The target was an acyl-CoA thioesterase from Lachnospiraceae.

Target sequence: MAEDRFGGKYKTVQDSYTECTHCVLSSDINGTGRLFGGRMMEMMDQAAGICAMRHCGGPVTTAAVDNLQFKRGASINDIVVAVGHITYVGNKSMEIRVDVYVEDLKSGMRYVMNRAYFTEVATDSQGNPISVPYGLKLETEAQKAEWEGALQRKEMAKQRRKAGY

Starting minibinder sequence: SDFSNETWYFGRFYITDPETGKEKIYYLLFFPNFKNKEELREALLEHLRRLYENGEIDESTYEQMLEQADQQVNIIEAYVEDDDD

Predicted starting complex, target first:
């Protein structure tokens, strides 16, 4: 009775891997208000969204962000690279890990600036949530560990909701 | 570092500039306590109201966000209710 709800349709983590490169402008530095208007959050959301869209083959909308941390800042004219890869596929949602690096133009080295986990919800053309049509093929031990990490983040979120209710 | 174990809920709103007709996207992070969909909706509406009252968004933006609030609640609810592994 338990059928593969994906009908054997699976994609690899690499199939949706996304890298977005940006140059920091003076307009990107301000905007720490209550709205999500920060350019950094926009860059991360774009990388997560593109990654999720590549996996599900259609539109997505961000529902949540986990473990958002700012490890170091960026300056005007810095090159920033946002890298997204999928870690987990649920029924209607996908988790995308986003790593943001700043490039040191003198050395060519990349340094981790930010990390967060975005949850993207698959939608139809009207914005209504739908089931994700592709499963995730886990090809490495590192990918299996990332799936388990996603399960832990989901469990922590559930516990927080229960405790806060 | 204090945010490393927190979940932030996300609002994505499409706002049309009334002078130019161009659309842009506003992103909103909030951290509500809620027991059900109705409490989530109330928390989102209260957050939007505070943004307007504090002058962080103008009246046109506020009204457009109110029109979209229920859809954003549905998106968050889909994540919250997703129990498929």
């Amino acid at each position: 009775m338990a059928e593969d709800r994906f009908g054997g349709k699976y994609k690899t983590v690499q199939d949706s891997y996304t890298e977005c490169t940006h140059c920091v402008l003076s307009s990107d530095i301000n905007g720490t208000g209550r709205l999500f208007g920060g350019r950094m959050m926009e860059m991360m959301d774009q990388a997560a969204g593109i990654c999720a869209m590549r996996h599900c083959g259609g539109p997505v909308t961000t529902a949540a962000v986990d473990n958002l941390q700012f490890k170091r800042g960026a300056s005007i004219n810095d090159i920033v690279v946002a890298v997204g890869h999928i870690t987990y596929v649920g029924n209607k949602s996908m988790e995308i890990r986003v790593d943001v690096y700043v490039e040191d133009l003198k050395s060519g080295m990349r340094y981790v600036m930010n990390r967060a986990y975005f949850t993207e919800v698959a939608t139809d053309s009207q914005g209504n949530p739908i089931s994700v049509p592709y499963g995730l093929k886990l090809e490495t031990e590192a990918q299996k560990a990332e799936w388990e990490g996603a399960l832990q983040r989901k469990e922590m979120a559930k516990q927080r909701r229960k405790a806060g209710y | 570092s204090d945010f490393s174990n927190e979940t932030w809920y996300f609002g994505r709103f499409y706002i049309t500039d009334p002078e130019t007709g161009k659309e842009k996207i506003y992103y909103l992070l909030f951290f509500p306590n809620f027991k059900n969909k109705e409490e989530l909706r109330e928390a989102l509406l209260e957050h939007l109201r505070r943004l307007y009252e504090n002058g962080e968004i103008d009246e046109s933006t506020y009204e457009q966000m109110l029109e979209q609030a229920d859809q954003q609640v549905n998106i968050i609810e889909a994540y919250v209710e997703d129990d498929d592994d």

All structures and binding outcomes described here were predicted by computation, and none was measured.

The first variant carried the binder edits Phe31→Lys, in a loop, and Gln72→Pro, in helix 2. Predicted affinity decreased, and the starting design remained the parent. Phe31 had grazed target Arg160, and Gln72 had grazed target Thr61 and Thr62. Neither replacement held a steady contact, and the binder adopted a different pose. Proline lacks a backbone NH and may have disturbed the helix, although its effect was not separated from that of the lysine.

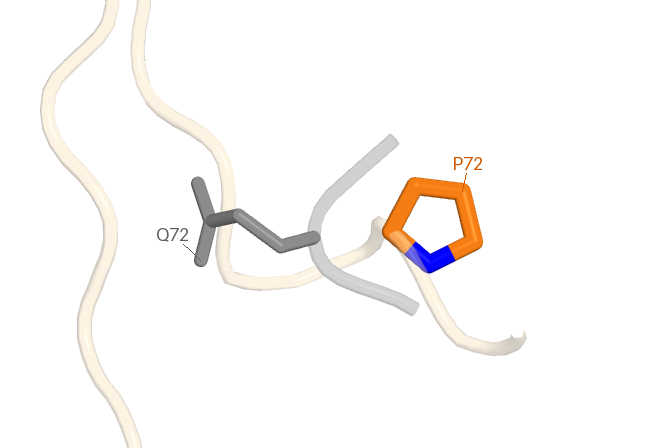
Gln72→Pro, with the old binder laid onto the new pose and no target residue near enough to draw; close-ups show the old side chain in gray, the new one in orange and target residues in blue. Throughout, dashed lines are the polar contacts of just the one model drawn; the description keeps to bonds found in a majority of the models.

Combining Phe10→Tyr in strand 1 with Ile76→Leu in helix 2 decreased predicted affinity, so neither edit was kept. Phe10 had rested against target Phe36, Asp45, Thr62, Ala63 and Val65. Tyrosine preserved the backbone pairing with Ala63, reached target Ala64 and hydrogen-bonded to Asp45, but lost Phe36. Leu76 met target Ala63 more fully than isoleucine had. The new hydrogen bond may not have repaid the cost of placing a hydroxyl in a partly nonpolar site, though either edit could have been responsible.

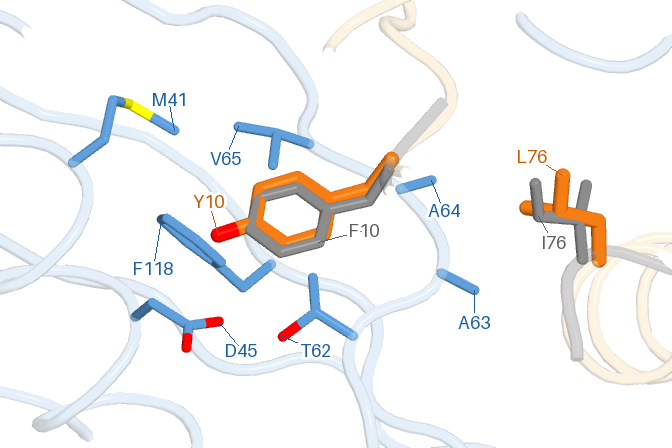
Phe10→Tyr and Ile76→Leu, with target residues including Asp45, Thr62, Ala63 and Val65.

With Leu28→Arg in strand 2 and Val80→Ile in helix 2, predicted affinity was essentially unchanged, and the parent was retained. Arginine gave up the contact of Leu28 with target Leu35, and binder Leu29 parted from target Phe36. Ile80 lay against target Arg161 as valine had. The lost nonpolar contacts appeared dispensable, unless the larger isoleucine offset them.

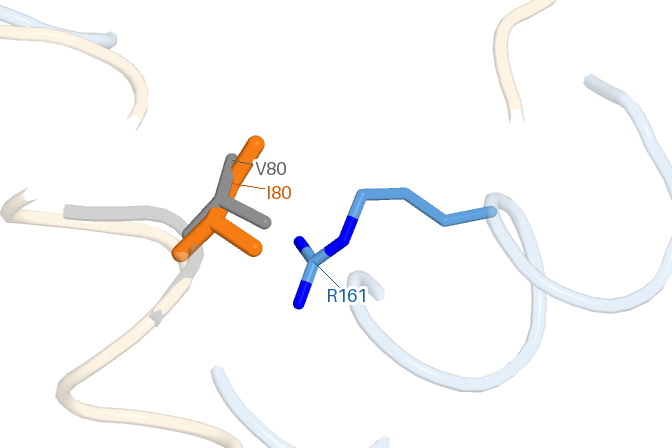
Val80→Ile beside target Arg161.

The single edit Asp84→Glu, at the end of helix 2, made no appreciable difference to predicted affinity and was not adopted. Neither residue engaged the target steadily, so a longer side chain of the same charge presumably had little to act on.

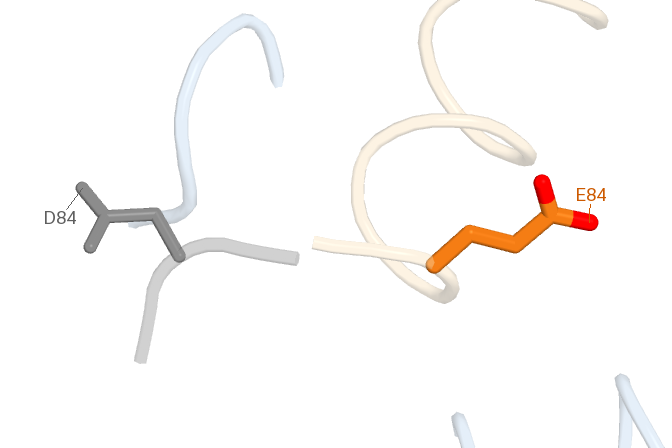
Asp84→Glu, with the old binder superimposed on the new pose and no target residue within drawing range.

Leu51→Trp in helix 1 was paired with Ile75→Gly in helix 2. Predicted affinity decreased, and the variant was set aside. Tryptophan lost the contact of Leu51 with target Leu35. Ile75 had nestled among target Thr61, Ala63, Val121 and Pro129, which glycine only skimmed. Binder Leu29 also left target Phe36, while binder Phe3 gained contacts with target Leu68 and Phe70. Vacating a largely hydrophobic patch, with a residue that favors helices poorly, was a plausible cause, but the tryptophan may have contributed.

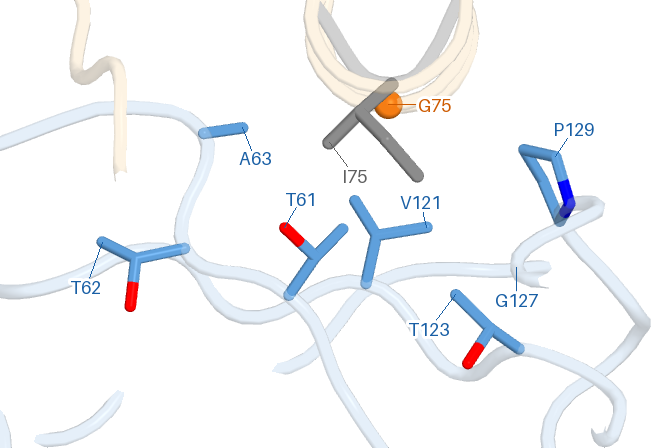
Ile75→Gly among target residues including Thr61, Ala63, Val121 and Pro129.

After Tyr26→Phe in strand 2 and Phe34→Trp in a loop, predicted affinity stayed about level, leaving the parent in place. Phe26 lacked the steady contact that tyrosine had made with target Leu35. Trp34 leaned on target Arg161 just as phenylalanine had, and its larger ring found no additional steady partner.

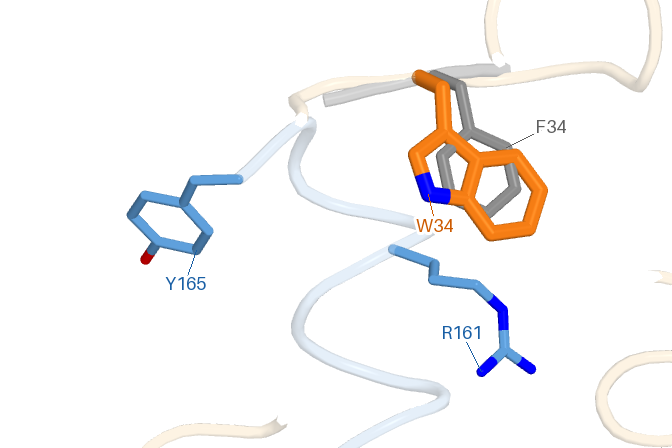
Phe34→Trp with target Arg161 and Tyr165.

The loop edits Ser4→Tyr and Glu56→Leu left predicted affinity much as it was and were not carried forward. Ser4 had formed a backbone hydrogen bond to target Asn67 and touched target Gln69, whereas tyrosine only brushed Asn67. Position 56 lost target Arg34, and binder Leu29 lost target Phe36. These contacts seemed to contribute little.

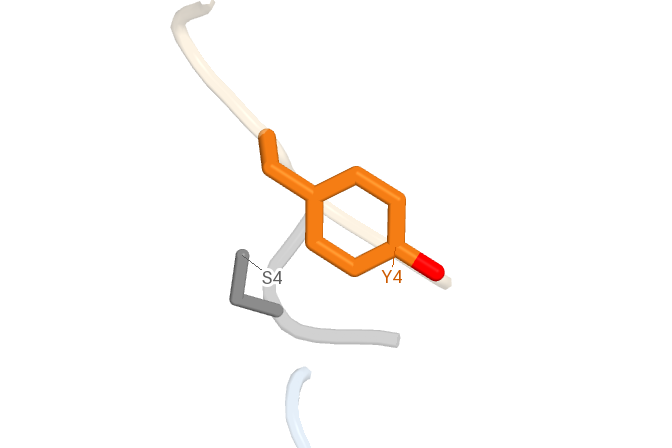
Ser4→Tyr, with the old binder overlaid on the new pose and no target residue close enough to show.

For Gln71→Lys in helix 2, predicted affinity was comparable to that of the parent, which was kept. Lysine stayed against target Gly127 but lacked the hydrogen bond from glutamine to the backbone of target Gln126. Elsewhere, binder Phe3 met target Leu68, and binder Leu29 left target Phe36. The hydrogen bond was apparently not essential, perhaps because water could satisfy the same groups.

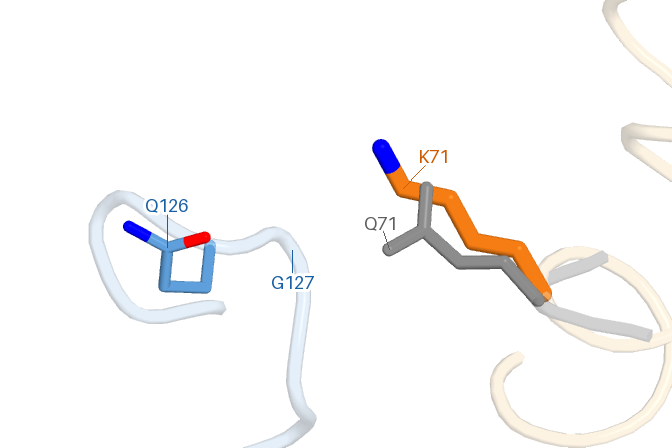
Gln71→Lys next to target Gln126 and Gly127.

The next variant combined Phe10→Met in strand 1 with Tyr27→Arg in strand 2. Predicted affinity increased, and it became the parent. Met10 kept the backbone pairing with target Ala63 and the contact with target Thr62, but gave up target Phe36, Asp45 and Val65. Tyr27 had paired with the backbone of Phe36 and lain against that residue, Asp45 and target Glu42. Arg27 left Phe36, remained beside both acids and formed a salt bridge with Asp45. Binder Ile76 also settled against Ala63 and binder Asp83 formed a salt bridge with target Arg161, while binder Leu29 lost Phe36. A positive charge facing an acidic patch was a likely source of the gain, although neither edit was tested alone.

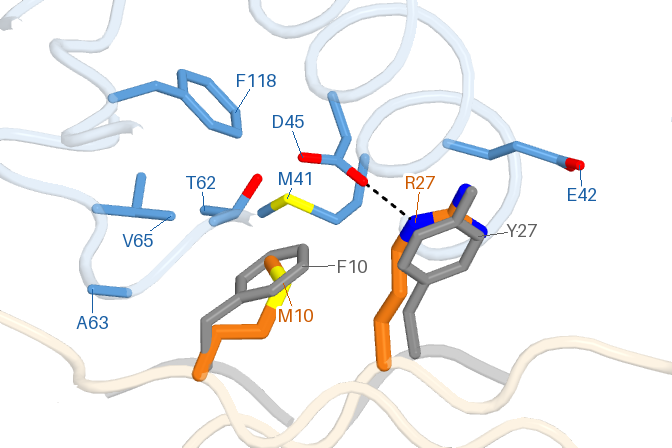
Phe10→Met and Tyr27→Arg, with target residues including Glu42, Asp45, Thr62 and Ala63.

On this parent, Asp83→Val in helix 2 increased predicted affinity and was carried forward. Aspartate had formed salt bridges with target Lys154 and Arg161, whereas valine lay against target Lys154 and Lys158. Its neighbors adjusted: binder Asp82 gained a backbone hydrogen bond to Lys154, and binder Asp84 moved its salt bridge from Lys158 to Arg161. Binder Tyr9 lost a hydrogen bond to Arg161. Salt bridges carry a desolvation cost, and a small nonpolar residue may have suited the aliphatic stems of the lysines better than a carboxylate did.

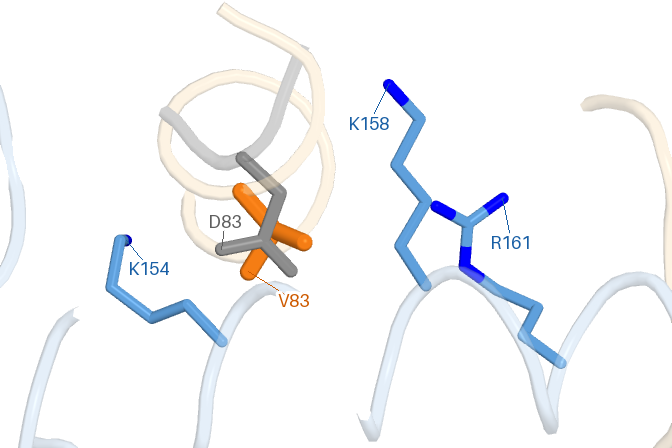
Asp83→Val with target Lys154, Lys158 and Arg161.

When Thr7→Asp in strand 1 accompanied Asp84→Glu in helix 2, predicted affinity decreased sharply, and the variant was discarded. Thr7 had hydrogen-bonded to target Asp66 and touched target Ala157. Aspartate lost both interactions and placed a negative charge beside that of Asp66. Glu84 kept the salt bridge with target Arg161 and added a backbone hydrogen bond to target Lys158. Binder Asn5 and Arg12 lost their respective links to target Arg160 and Thr61, while binder Asn33 and Asn74 reached target Tyr165 and Pro129. Repulsion at position 7 was the likelier cause, though this pair alone could not establish it.

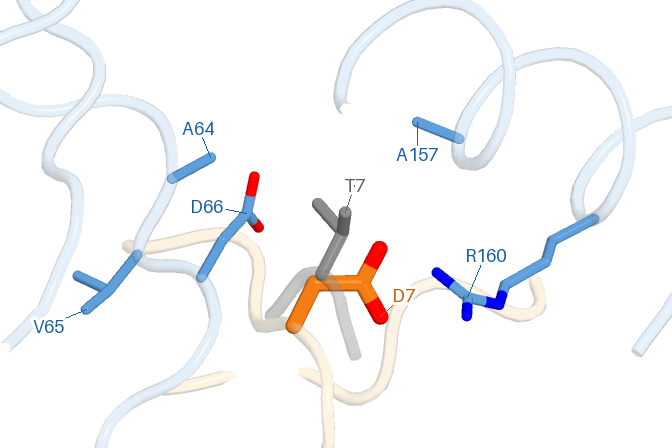
Thr7→Asp with target Ala64, Val65, Asp66, Ala157 and Arg160.

Val83→Ala in helix 2 had little effect on predicted affinity, and the parent kept its valine. Alanine still touched target Lys154 but no longer reached target Lys158, which binder Asp84 now contacted. Binder Tyr9 regained its hydrogen bond to target Arg161, and binder Asp82 lost its backbone bond to Lys154. The earlier gain at this position therefore seemed to owe more to removing aspartate than to the particular shape of valine.

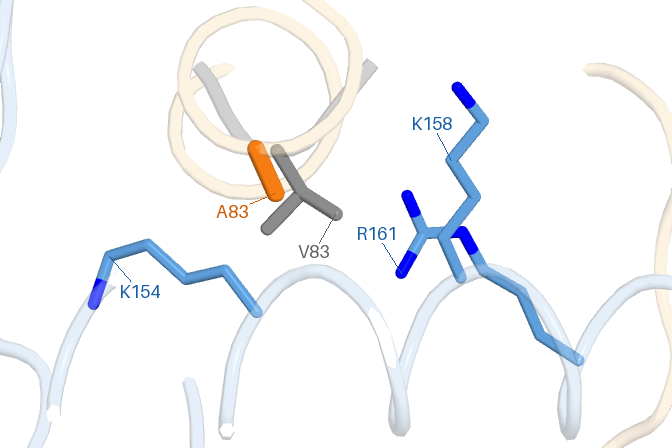
Val83→Ala beside target Lys154, Lys158 and Arg161.

Introduced alone, Thr7→Asp produced a large decrease in predicted affinity and was rejected. The hydrogen bond to target Asp66 again gave way to a close approach of like charges, the contact with target Ala157 disappeared, and binder Asn5 lost its backbone hydrogen bond to target Arg160. A new salt bridge from Asp7 to Arg160 did not compensate, nor did new contacts from binder Arg12, Asn33 and Asn74. This edit was thus sufficient for a steep loss without Glu84, most probably through repulsion from Asp66.

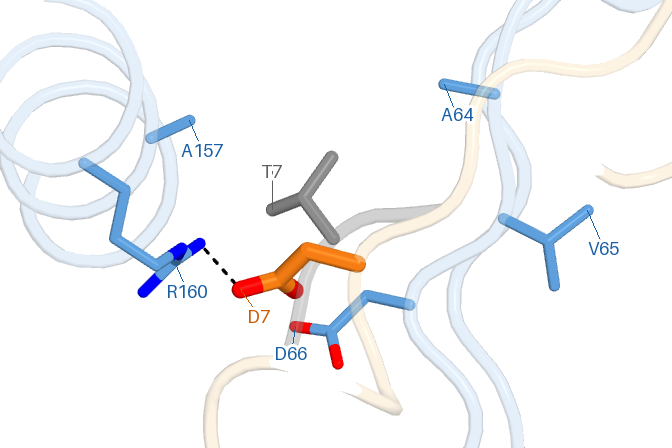
Thr7→Asp amid target residues including Asp66, Ala157 and Arg160.

A variant bearing Glu6→Lys, in the loop before strand 1, and Arg49→Lys, in helix 1, roughly matched the parent in predicted affinity and did not replace it. Position 6 kept its backbone pairing with target Asn67, and position 49 had no lasting target contact with either side chain. The charge reversal was probably tolerated because position 6 engaged the target through its main chain.

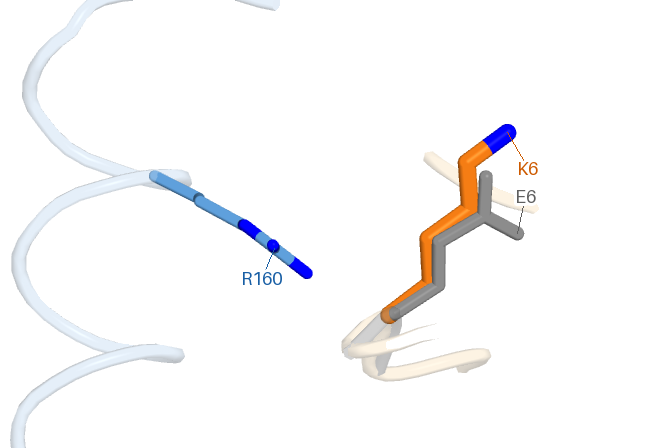
Glu6→Lys with target Arg160.

Asn5→Gln, in the same loop, was combined with Ala78→Gly in helix 2. The result was a decrease in predicted affinity, and the parent stood. Gln5 preserved the backbone hydrogen bond to target Arg160. Ala78 had fitted against target Lys92, Val121 and Pro129, whereas glycine scarcely reached Lys92 and Val121 and lost Pro129. Binder Glu81 gained a salt bridge with Lys92. The missing methyl group and a more flexible helix could explain the loss, but the edits were not separated.

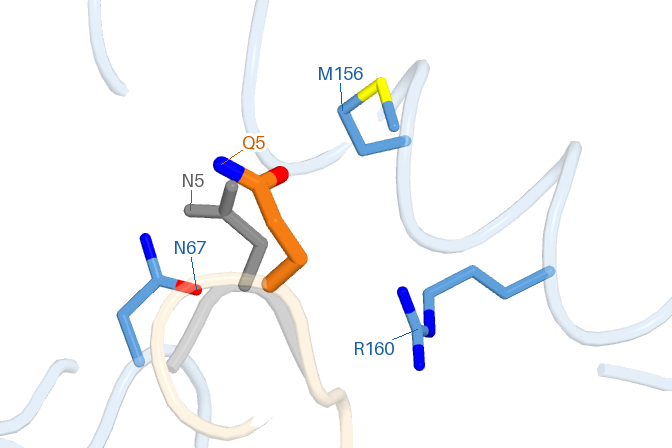
Asn5→Gln with target Asn67, Met156 and Arg160.

The best design overall carried Phe10→Met, Tyr27→Arg and Asp83→Val, and its predicted affinity was greatly increased over that of the starting design. Its interface was modelled with confidence.

Final minibinder sequence: SDFSNETWYMGRFYITDPETGKEKIYRLLFFPNFKNKEELREALLEHLRRLYENGEIDESTYEQMLEQADQQVNIIEAYVEDVDD

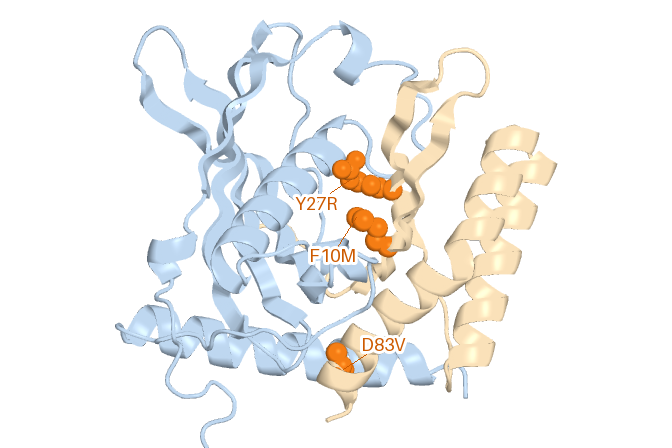
The whole final complex, with the target in pale blue, the binder in pale orange and side chains that differ from the start as orange spheres.

Taken together, the predictions favored a binder that paired its backbone at positions 6, 8 and 10 with target Asn67, Val65 and Ala63. Along that stretch they favored a neutral hydrogen-bonding threonine at position 7, facing target Asp66. They also favored a flexible, nonpolar methionine at position 10 together with arginine at position 27, which joined binder Arg12 in forming salt bridges with target Asp45. On helix 2, binder Ile75 and Ala78 supplied nonpolar cover for target Val121 and Pro129, and valine or alanine suited position 83, beside target Lys154. Binder Tyr79, against target Ala63, Ala64 and Thr119, and binder Asp82, hydrogen-bonded to target Asn91, Lys92 and Ser93, also lined the interface but were never varied.

Above all, the predictions disfavored aspartate next to target Asp66. They also disfavored aspartate at binder position 83, despite its basic surroundings. Glycine at 75 or 78, proline at 72 and tyrosine at 10 each appeared in a variant of lower predicted affinity, though always alongside a second edit.